A tryptophan on a strand, together with phenylalanines and isoleucines from nearby helices and loops, marked the binding site on the target, a bacterial DUF2971 domain-containing protein. The structures were modeled, not measured, so every effect on binding described here is a prediction.

Target sequence: MLTDNHEAFFSPSNNQTIWRYMDFTKFISLLETQKLFFARLDQFEDPYEGTWSNAGIQVLRNQVQIGAFSNNAAEQLINFQDIQRKIMFISCWHANEFESAAMWKLYLNSNEGVAIKTDYNTLAISLESAPLKAGISMVRYIDYDNEVIPFNNIFYPITHKRRSFAHEKELRAIMWTPEAIQDPDKILNSVTVDILPSQLIQSVYVSPTAPRWFGELVDNVARRYSLEVPVIHSDLYNRPVF

Starting 69-residue minibinder: MKVTARDNVEFLVNYFRYVGYSMDDLLDIIKIVLGPDFVDEVKRRSIERGGLDEDELIDLIREIAEEWS

Predicted complex (target, then binder):
Amino acid sequence: MLTDNHEAFFSPSNNQTIWRYMDFTKFISLLETQKLFFARLDQFEDPYEGTWSNAGIQVLRNQVQIGAFSNNAAEQLINFQDIQRKIMFISCWHANEFESAAMWKLYLNSNEGVAIKTDYNTLAISLESAPLKAGISMVRYIDYDNEVIPFNNIFYPITHKRRSFAHEKELRAIMWTPEAIQDPDKILNSVTVDILPSQLIQSVYVSPTAPRWFGELVDNVARRYSLEVPVIHSDLYNRPVF
Amino acid sequence: MKVTARDNVEFLVNYFRYVGYSMDDLLDIIKIVLGPDFVDEVKRRSIERGGLDEDELIDLIREIAEEWS
């Protein structure tokens, strides 16, 4: 179920173009399973994912020193981040009008990959069938040493990242399982959402460095799964003069 | 606009029950996140109801969060 009007979630325009870059095996899995995969936040490479900023923690501790809050309450709010990261599930998208040379290089282990293109509104509609409460947000990139993540919503750490990652231009779909906090045996490793690939995917781009035979394979696979969308063989690295 | 009070409270109450910290600490965490006016309203209604035990206080916190959502 998609949550509307969540103050910690930064909505883009409805027609914001979004991309997901993936190896071919993950593309096949998406088509075969018809499930959009959501990774658990504690499995992300950046250890600051889902944490308060250093500046924010310092402000909070200063407020304890002046007697505004107990030290135990402040430390518990900080420690809460560890369990929150185990019950937050993220599907990451790149928000950009055009394919990105950087994303092709960063997200593929080989030349044999694709990108799916869609928009924010289409993703939002596809998530209406989500089995959990869900939200969609742009990520705000800040200086964790000098900028405070607002404490007035525990979801804000989920929608902020360190500015070193600003090249990601991330839009994230977010799901959460608050009931699992009370029962560690119910903590999930990941979550999936049932989707219709032909309704979610507006076009498929083939990696610009992929060999011709791979582009033909993607064409054939799209037809085999009845994915009736444009398959675009990226010309990003084609010569500018003919 | 207030949808986040319900979601915030659901996380914080579940965390309180998981780690077992005091009700005073829960109210202080809620004060940090939802503000002093929220906690003042909890205390005011608890007094009106003749004082509440922990489970009754948690039910009241959820009630107010729904109203604020």

The binder met the target mainly through its first two helices. Each step edited the template, meaning the best design so far, and was compared with it. Edited residues always belong to the binder, and their contact partners to the target.

The first step, Ile29Val, shortened a helix 2 side chain that rested on target Ala73. The mutant was predicted to bind just as the template did. Valine still reached Ala73 and added Gln76, suggesting that a smaller branched side chain sufficed. The template was kept.

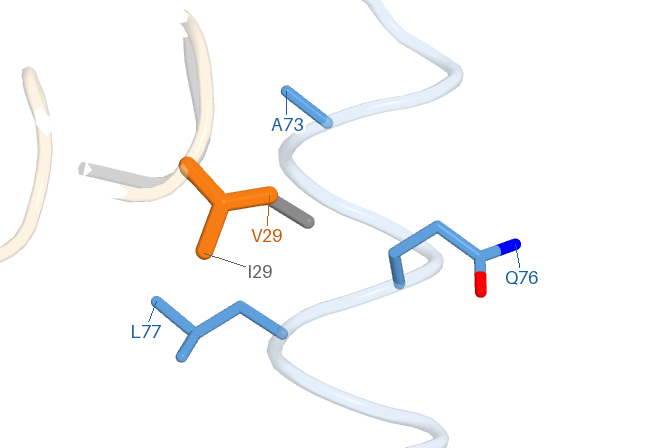
Ile29Val beside target Ala73, Gln76 and Leu77, with the old side chain gray, the new one orange and target residues blue. Dashes in these pictures mark polar contacts in a single prediction; the description keeps to bonds found in a majority of the models.

Val3Pro and Phe11Trp came next. Val3, in the opening loop, grazed target Thr3 and Asp4, while Phe11, on helix 1, sat among Phe80, Gln84, Ile87, Met88, Ile154, Phe155, Trp176 and Pro178. The variant showed essentially unchanged predicted binding and was not adopted. Proline only brushed Asn5, and the larger ring found no new partners in this mostly nonpolar pocket.

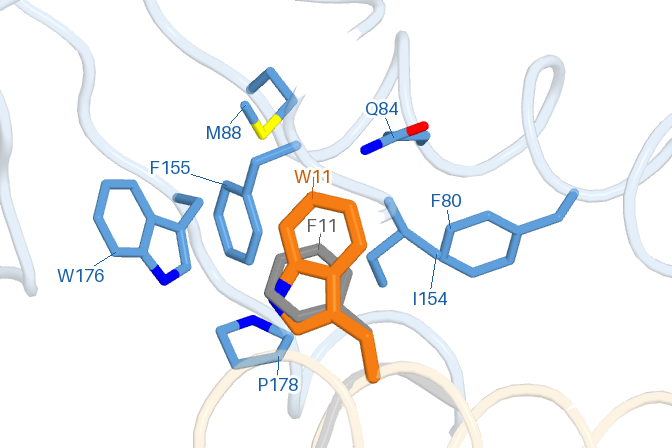
Phe11Trp among target Phe80, Met88, Ile154, Phe155 and Trp176.

Ile32Ala trimmed a helix 2 residue lying against target Leu60, Phe69 and Leu77. When it was introduced, the modeled complex was weaker. Alanine retained only Phe69, probably because a methyl group could not span this hydrophobic patch.

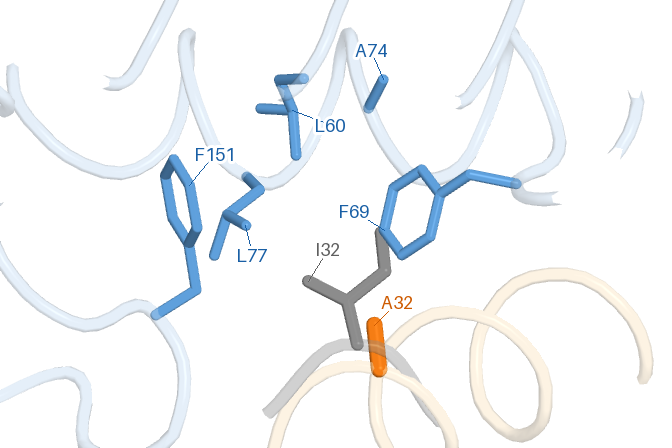
Ile32Ala near target Leu60, Phe69 and Leu77.

Lys31Arg exchanged one positive side chain for another where helix 2 met target Phe69. The mutant was expected to bind about as avidly as the template, which stayed in place. Arginine made only glancing contact with the ring, so close packing there appeared dispensable.

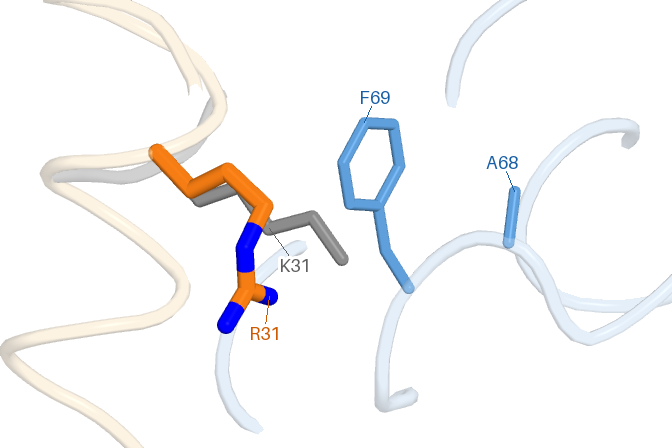
Lys31Arg beside target Ala68 and Phe69.

Asp7Gln neutralized a helix 1 residue that formed a salt bridge with target Lys133 and touched Phe155. Computed binding was about the same, and the edit was not retained. Glutamine kept Phe155 and hydrogen-bonded to His6, which may have offset the lost charge pair.

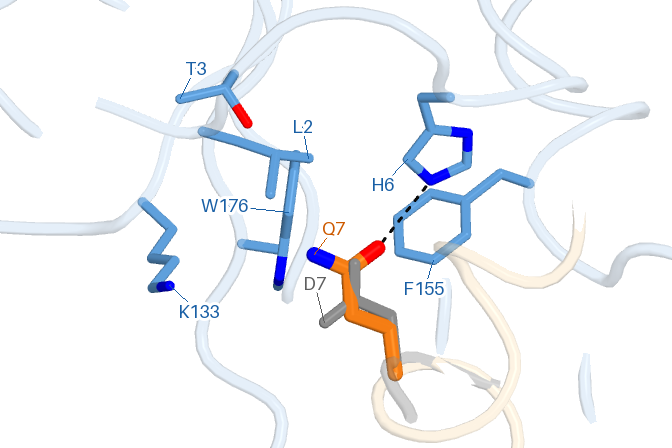
Asp7Gln near target His6, Lys133 and Phe155.

Ile29Leu and Val33Tyr together altered helix 2, where Ile29 contacted target Ala73 and Val33 contacted Leu77 and Ile154. With both introduced, the predicted complex was much weaker. Leucine shifted to Leu77, and tyrosine added Trp52 and Asn153, but binder Asn8 and Asn14 lost hydrogen bonds to target Asn153 and the Pro178 backbone, respectively. The bulky ring may have displaced helix 1, although the edits were not separated.

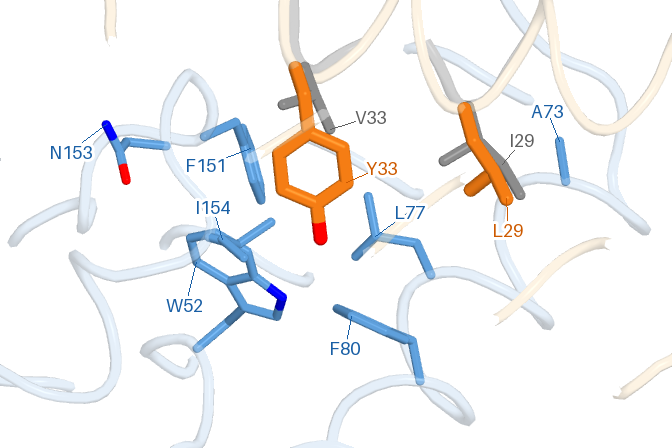
Val33Tyr and Ile29Leu near target Trp52, Ala73, Leu77, Asn153 and Ile154.

Leu12His and Ile29Trp placed rings at a helix 1 position that skimmed target Ile154 and at the helix 2 position facing Ala73. The mutant was predicted to bind far less avidly than the template. No reliable bound arrangement emerged, so contacts could not explain the result. Crowding by either ring was plausible.

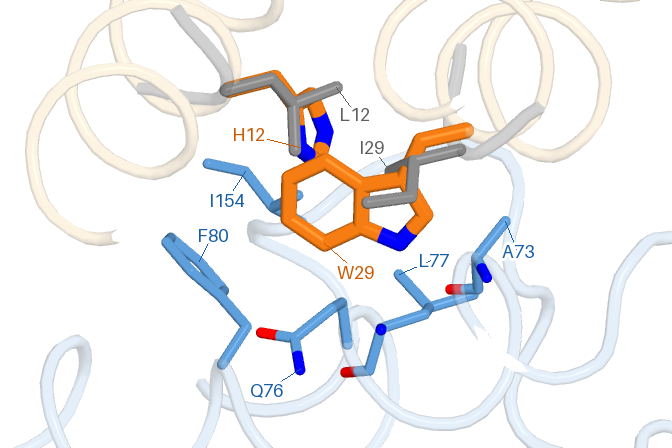
Ile29Trp and Leu12His near target Ala73, Leu77, Phe80 and Ile154.

Asp25Met and Val33Leu followed. On helix 2, Asp25 hydrogen-bonded to target Ser70 and Asn72, while Val33 lay against Leu77 and Ile154. The variant showed no clear change in modeled binding, and the template stood. Methionine traded the hydrogen bonds for packing on Asn72 and Ala73, and leucine left Leu77 to lie along Asn152, Asn153 and Ile154. Nonpolar contact may have compensated for the lost bonds.

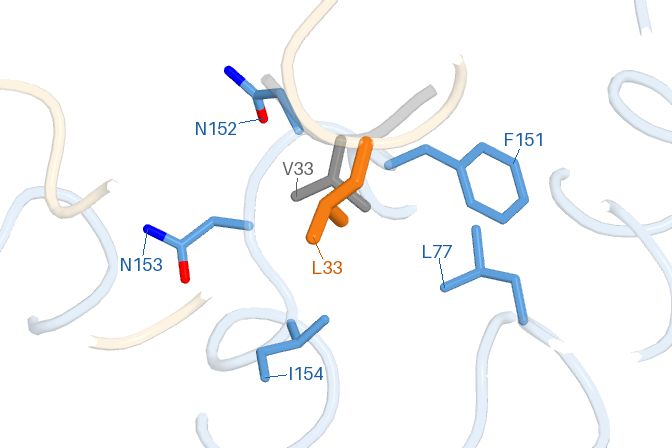
Val33Leu beside target Leu77, Asn152, Asn153 and Ile154.

Met1Gln changed the N-terminal residue, which scarcely reached target Asn5, and Val33Gln put an amide at the contact with Leu77 and Ile154. When both were introduced, the computed complex was much weaker. Gln1 had no steady partner. Gln33 hydrogen-bonded to the backbone of Phe151 and Ile154, but the valine's hydrophobic packing disappeared, as did the bond from binder Asn8 to target Asn153. Position 33 was the likelier cause, though it was not isolated here.

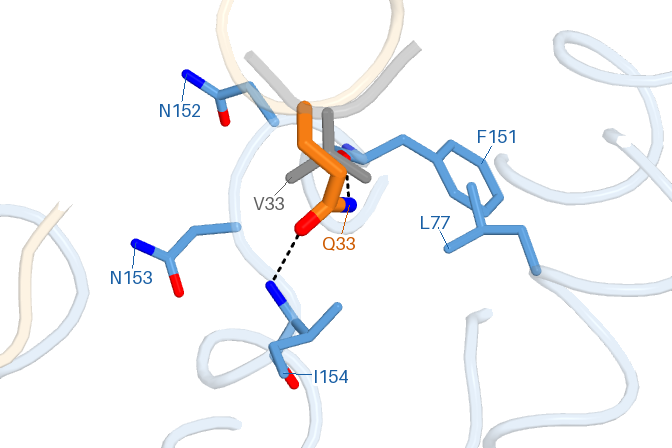
Val33Gln beside target Leu77, Phe151, Asn153 and Ile154.

Val33Ser alone put a small hydroxyl side chain at that same contact with Leu77 and Ile154. The mutant was expected to bind far less avidly than the template. Serine only skimmed the target loop from Phe151 to Ile154, and binder Asn8 again lost Asn153. Taken with the tyrosine, leucine and glutamine variants, this suggested a need for a medium-sized aliphatic residue, perhaps also to support neighboring helix 1.

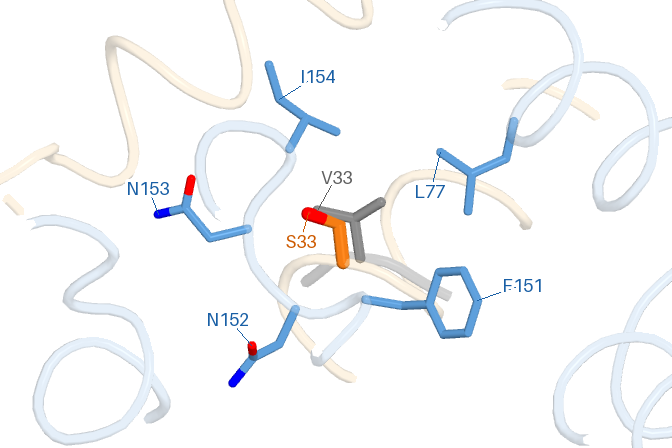
Val33Ser beside target Leu77 and the loop from Phe151 to Ile154.

Phe11Trp was then tested by itself, enlarging the ring in the pocket around target Phe80, Phe155 and Trp176. The variant showed reduced predicted binding. Tryptophan kept all the earlier partners and added Ile181, so the contacts did not explain the decline. The indole may have fitted awkwardly, a cost that was not apparent when Val3Pro accompanied it.

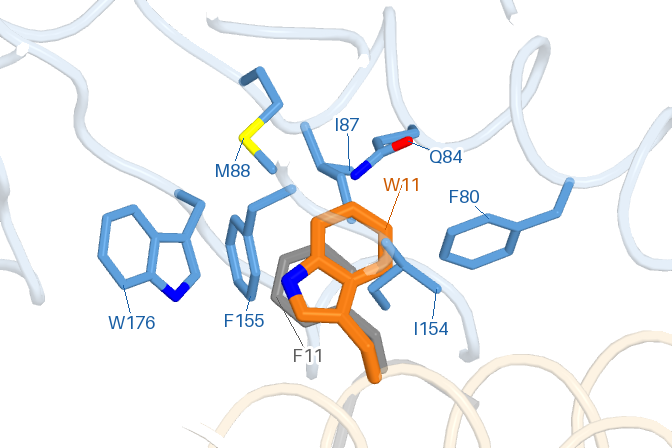
Phe11Trp among target Phe80, Ile87, Met88, Phe155 and Trp176.

Tyr15Phe and Tyr18Phe removed hydroxyls from helix 1. Tyr15 hydrogen-bonded to target Gln76 and packed with Phe80, Ile83 and Ile181, while Tyr18 rested on Ile181 and Gln182. With the pair introduced, the modeled complex was weaker. Both rings kept their packing, but the bond to Gln76 was gone. That loss offered the simplest explanation, although position 18 could also have contributed.

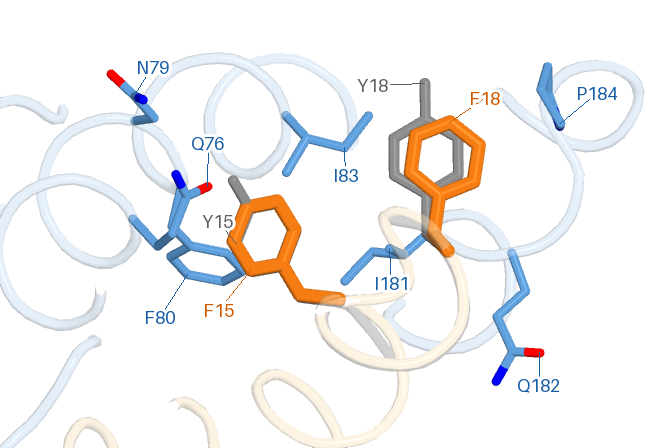
Tyr15Phe and Tyr18Phe near target Gln76, Phe80, Ile83, Ile181 and Gln182.

Phe11Tyr added a hydroxyl in the pocket around target Phe80, and Ile32Asp placed a charge against Leu60, Phe69 and Leu77. The mutant was predicted to bind much less avidly than the template. Tyrosine lost Gln84, Phe155, Trp176 and Pro178 while gaining Ile181. Aspartate held only Phe69, and binder Asp28 lost its hydrogen bonds to target Ser70. Both edits brought polar groups to nonpolar surfaces, so either could have been costly.

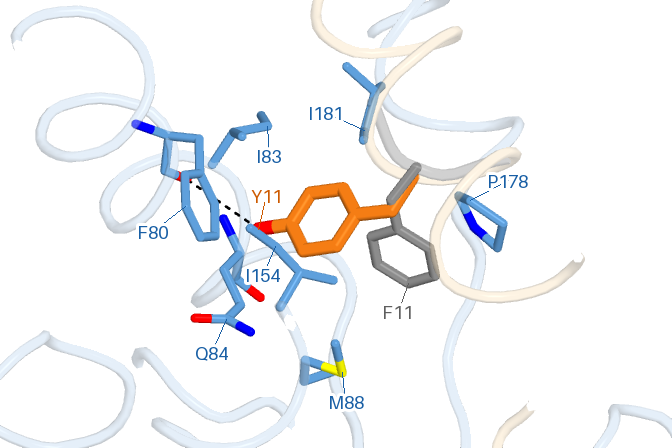
Phe11Tyr among target Phe80, Met88, Ile154, Pro178 and Ile181.

Asn8Tyr replaced a helix 1 amide that hydrogen-bonded to target Asn153 and the backbone of Ile154. The variant showed greatly reduced computed binding, and the complex could not be modeled with confidence. Tyrosine was presumably too large to sit against this loop and unable to reproduce the amide's bonds.

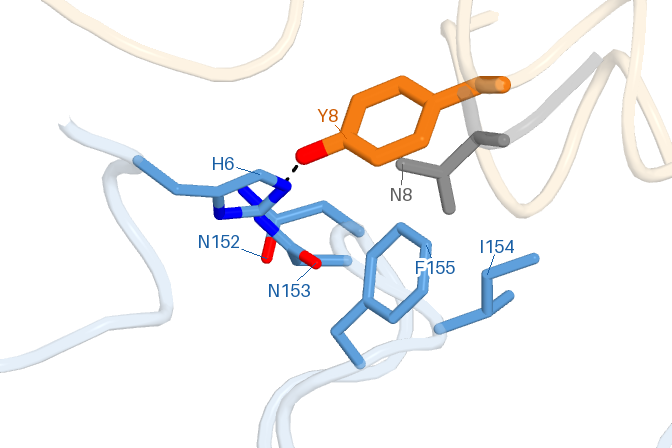
Asn8Tyr beside target Asn152, Asn153, Ile154 and Phe155.

Asp7Trp put a large ring in place of the acid that paired with target Lys133 and touched Phe155. When it was introduced, the predicted complex was weaker. Tryptophan contacted Thr3, His6, Lys133 and Phe155, but the salt bridge vanished and binder Asn8 lost its bond to target Asn153. Because glutamine had been tolerated, bulk that disturbed Asn8 seemed a better explanation than lost charge alone.

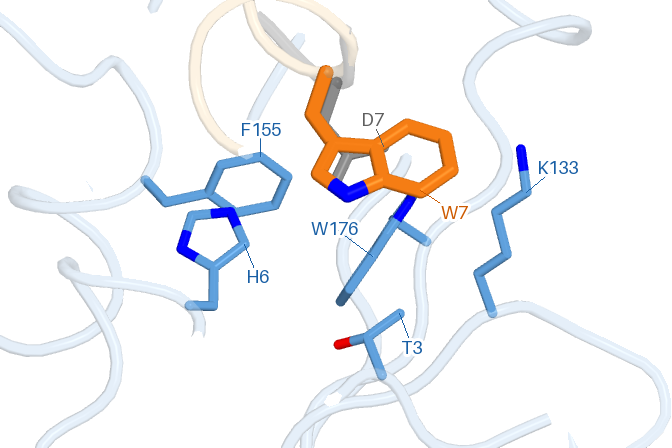
Asp7Trp near target Thr3, His6, Lys133 and Phe155.

Phe11Tyr was next combined with Asn14Asp. Phe11 occupied the pocket, and Asn14, a helical turn further on, hydrogen-bonded to target Gln182 and the Pro178 backbone. The mutant was expected to bind less avidly than the template. Tyrosine formed a hydrogen bond to Trp176 but withdrew from Phe80, Gln84, Ile87 and Met88. Aspartate kept Gln182 and lost the Pro178 bond, consistent with its inability to donate to a carbonyl. Either change could have been responsible.

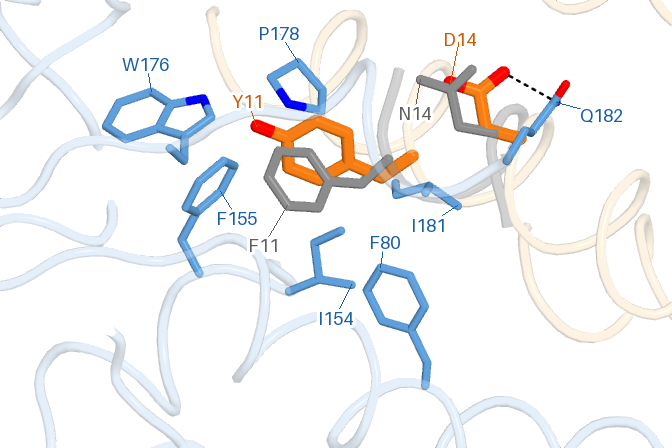
Phe11Tyr and Asn14Asp near target Phe80, Trp176, Pro178 and Gln182.

Lys31Gln removed the charge from the helix 2 residue that leaned on target Phe69. The variant showed improved predicted binding and became the template. Glutamine made no steady target contact, but binder Asp28 now reached Phe69, Asp25 reached Ala73 and Phe11 reached Ile181. Other contacts lapsed, including that of binder Val33 with Leu77. Since arginine had changed little, removing the positive charge may have helped indirectly, though the contacts gave no clear reason.

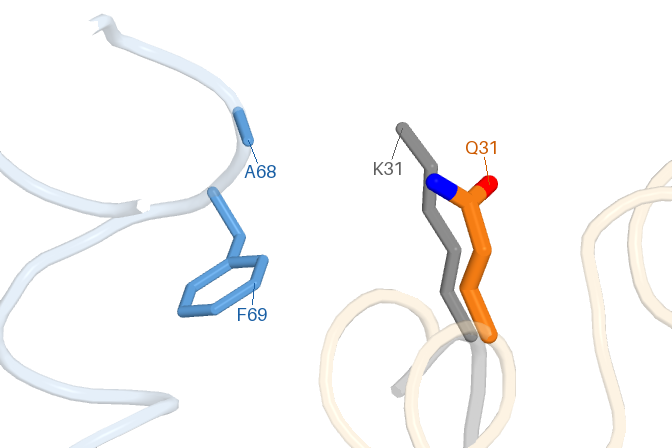
Lys31Gln beside target Ala68 and Phe69.

Phe11Leu and Tyr18Lys were made on the Lys31Gln template. Phe11 reached target Ile87, Met88, Ile154 and Trp176 as well as Phe80, Phe155, Pro178 and Ile181, while Tyr18 touched Ile181, Gln182 and Pro184. When both edits were introduced, the modeled complex was tighter, and they were carried forward. Leucine kept only Phe80, Phe155, Pro178 and Ile181, and lysine kept Ile181 and Gln182. Binder Met1 settled on target Leu127, Ala134 and Gly135, while binder Glu10 lost a salt bridge to Lys133. A smaller side chain at position 11 may have let helix 1 seat more comfortably, but neither edit could be credited alone.

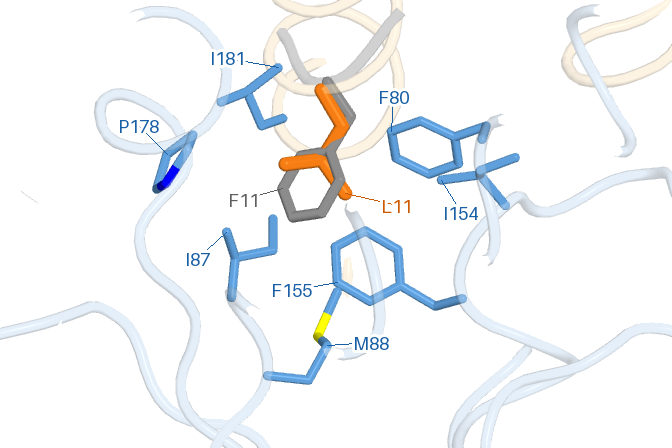
Phe11Leu among target Phe80, Phe155, Pro178 and Ile181.

The best design overall carried Phe11Leu, Tyr18Lys and Lys31Gln. It was predicted to bind far better than the starting design, with a confidently modeled interface.

Final sequence: MKVTARDNVELLVNYFRKVGYSMDDLLDIIQIVLGPDFVDEVKRRSIERGGLDEDELIDLIREIAEEWS

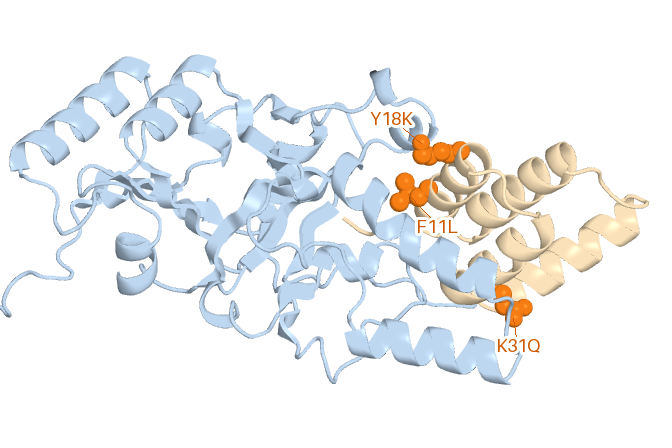
The final complex, with the target pale blue, the binder pale orange and the side chains that differ from the start shown as orange spheres.

The predictions favored a binder that met this target's hydrophobic surfaces with moderately sized nonpolar side chains. Binder position 11 faced target Phe80, Phe155, Pro178 and Ile181, where leucine served in the best design and neither tryptophan nor tyrosine brought a gain. On helix 2, the models favored isoleucine at 32 against Phe69 and Leu77, isoleucine or valine at 29 against Ala73, and valine or possibly leucine at 33 against Ile154.

Around that core, they favored an asparagine at binder position 8 for the target's Asn153 and Ile154 loop. Less directly, they supported Tyr15 bonding to target Gln76 and Asn14 bonding to Pro178 and Gln182. Position 7 accepted aspartate or glutamine, position 18 accommodated lysine, and position 31 did best with neutral glutamine. The predictions argued against large rings at 7 and 8, and probably at 29 and 33, as well as alanine or charge at 32 and polar side chains at 33. Extra contacts alone did not signal tighter predicted binding, particularly when the hydrogen bonds of binder Asn8 were disturbed.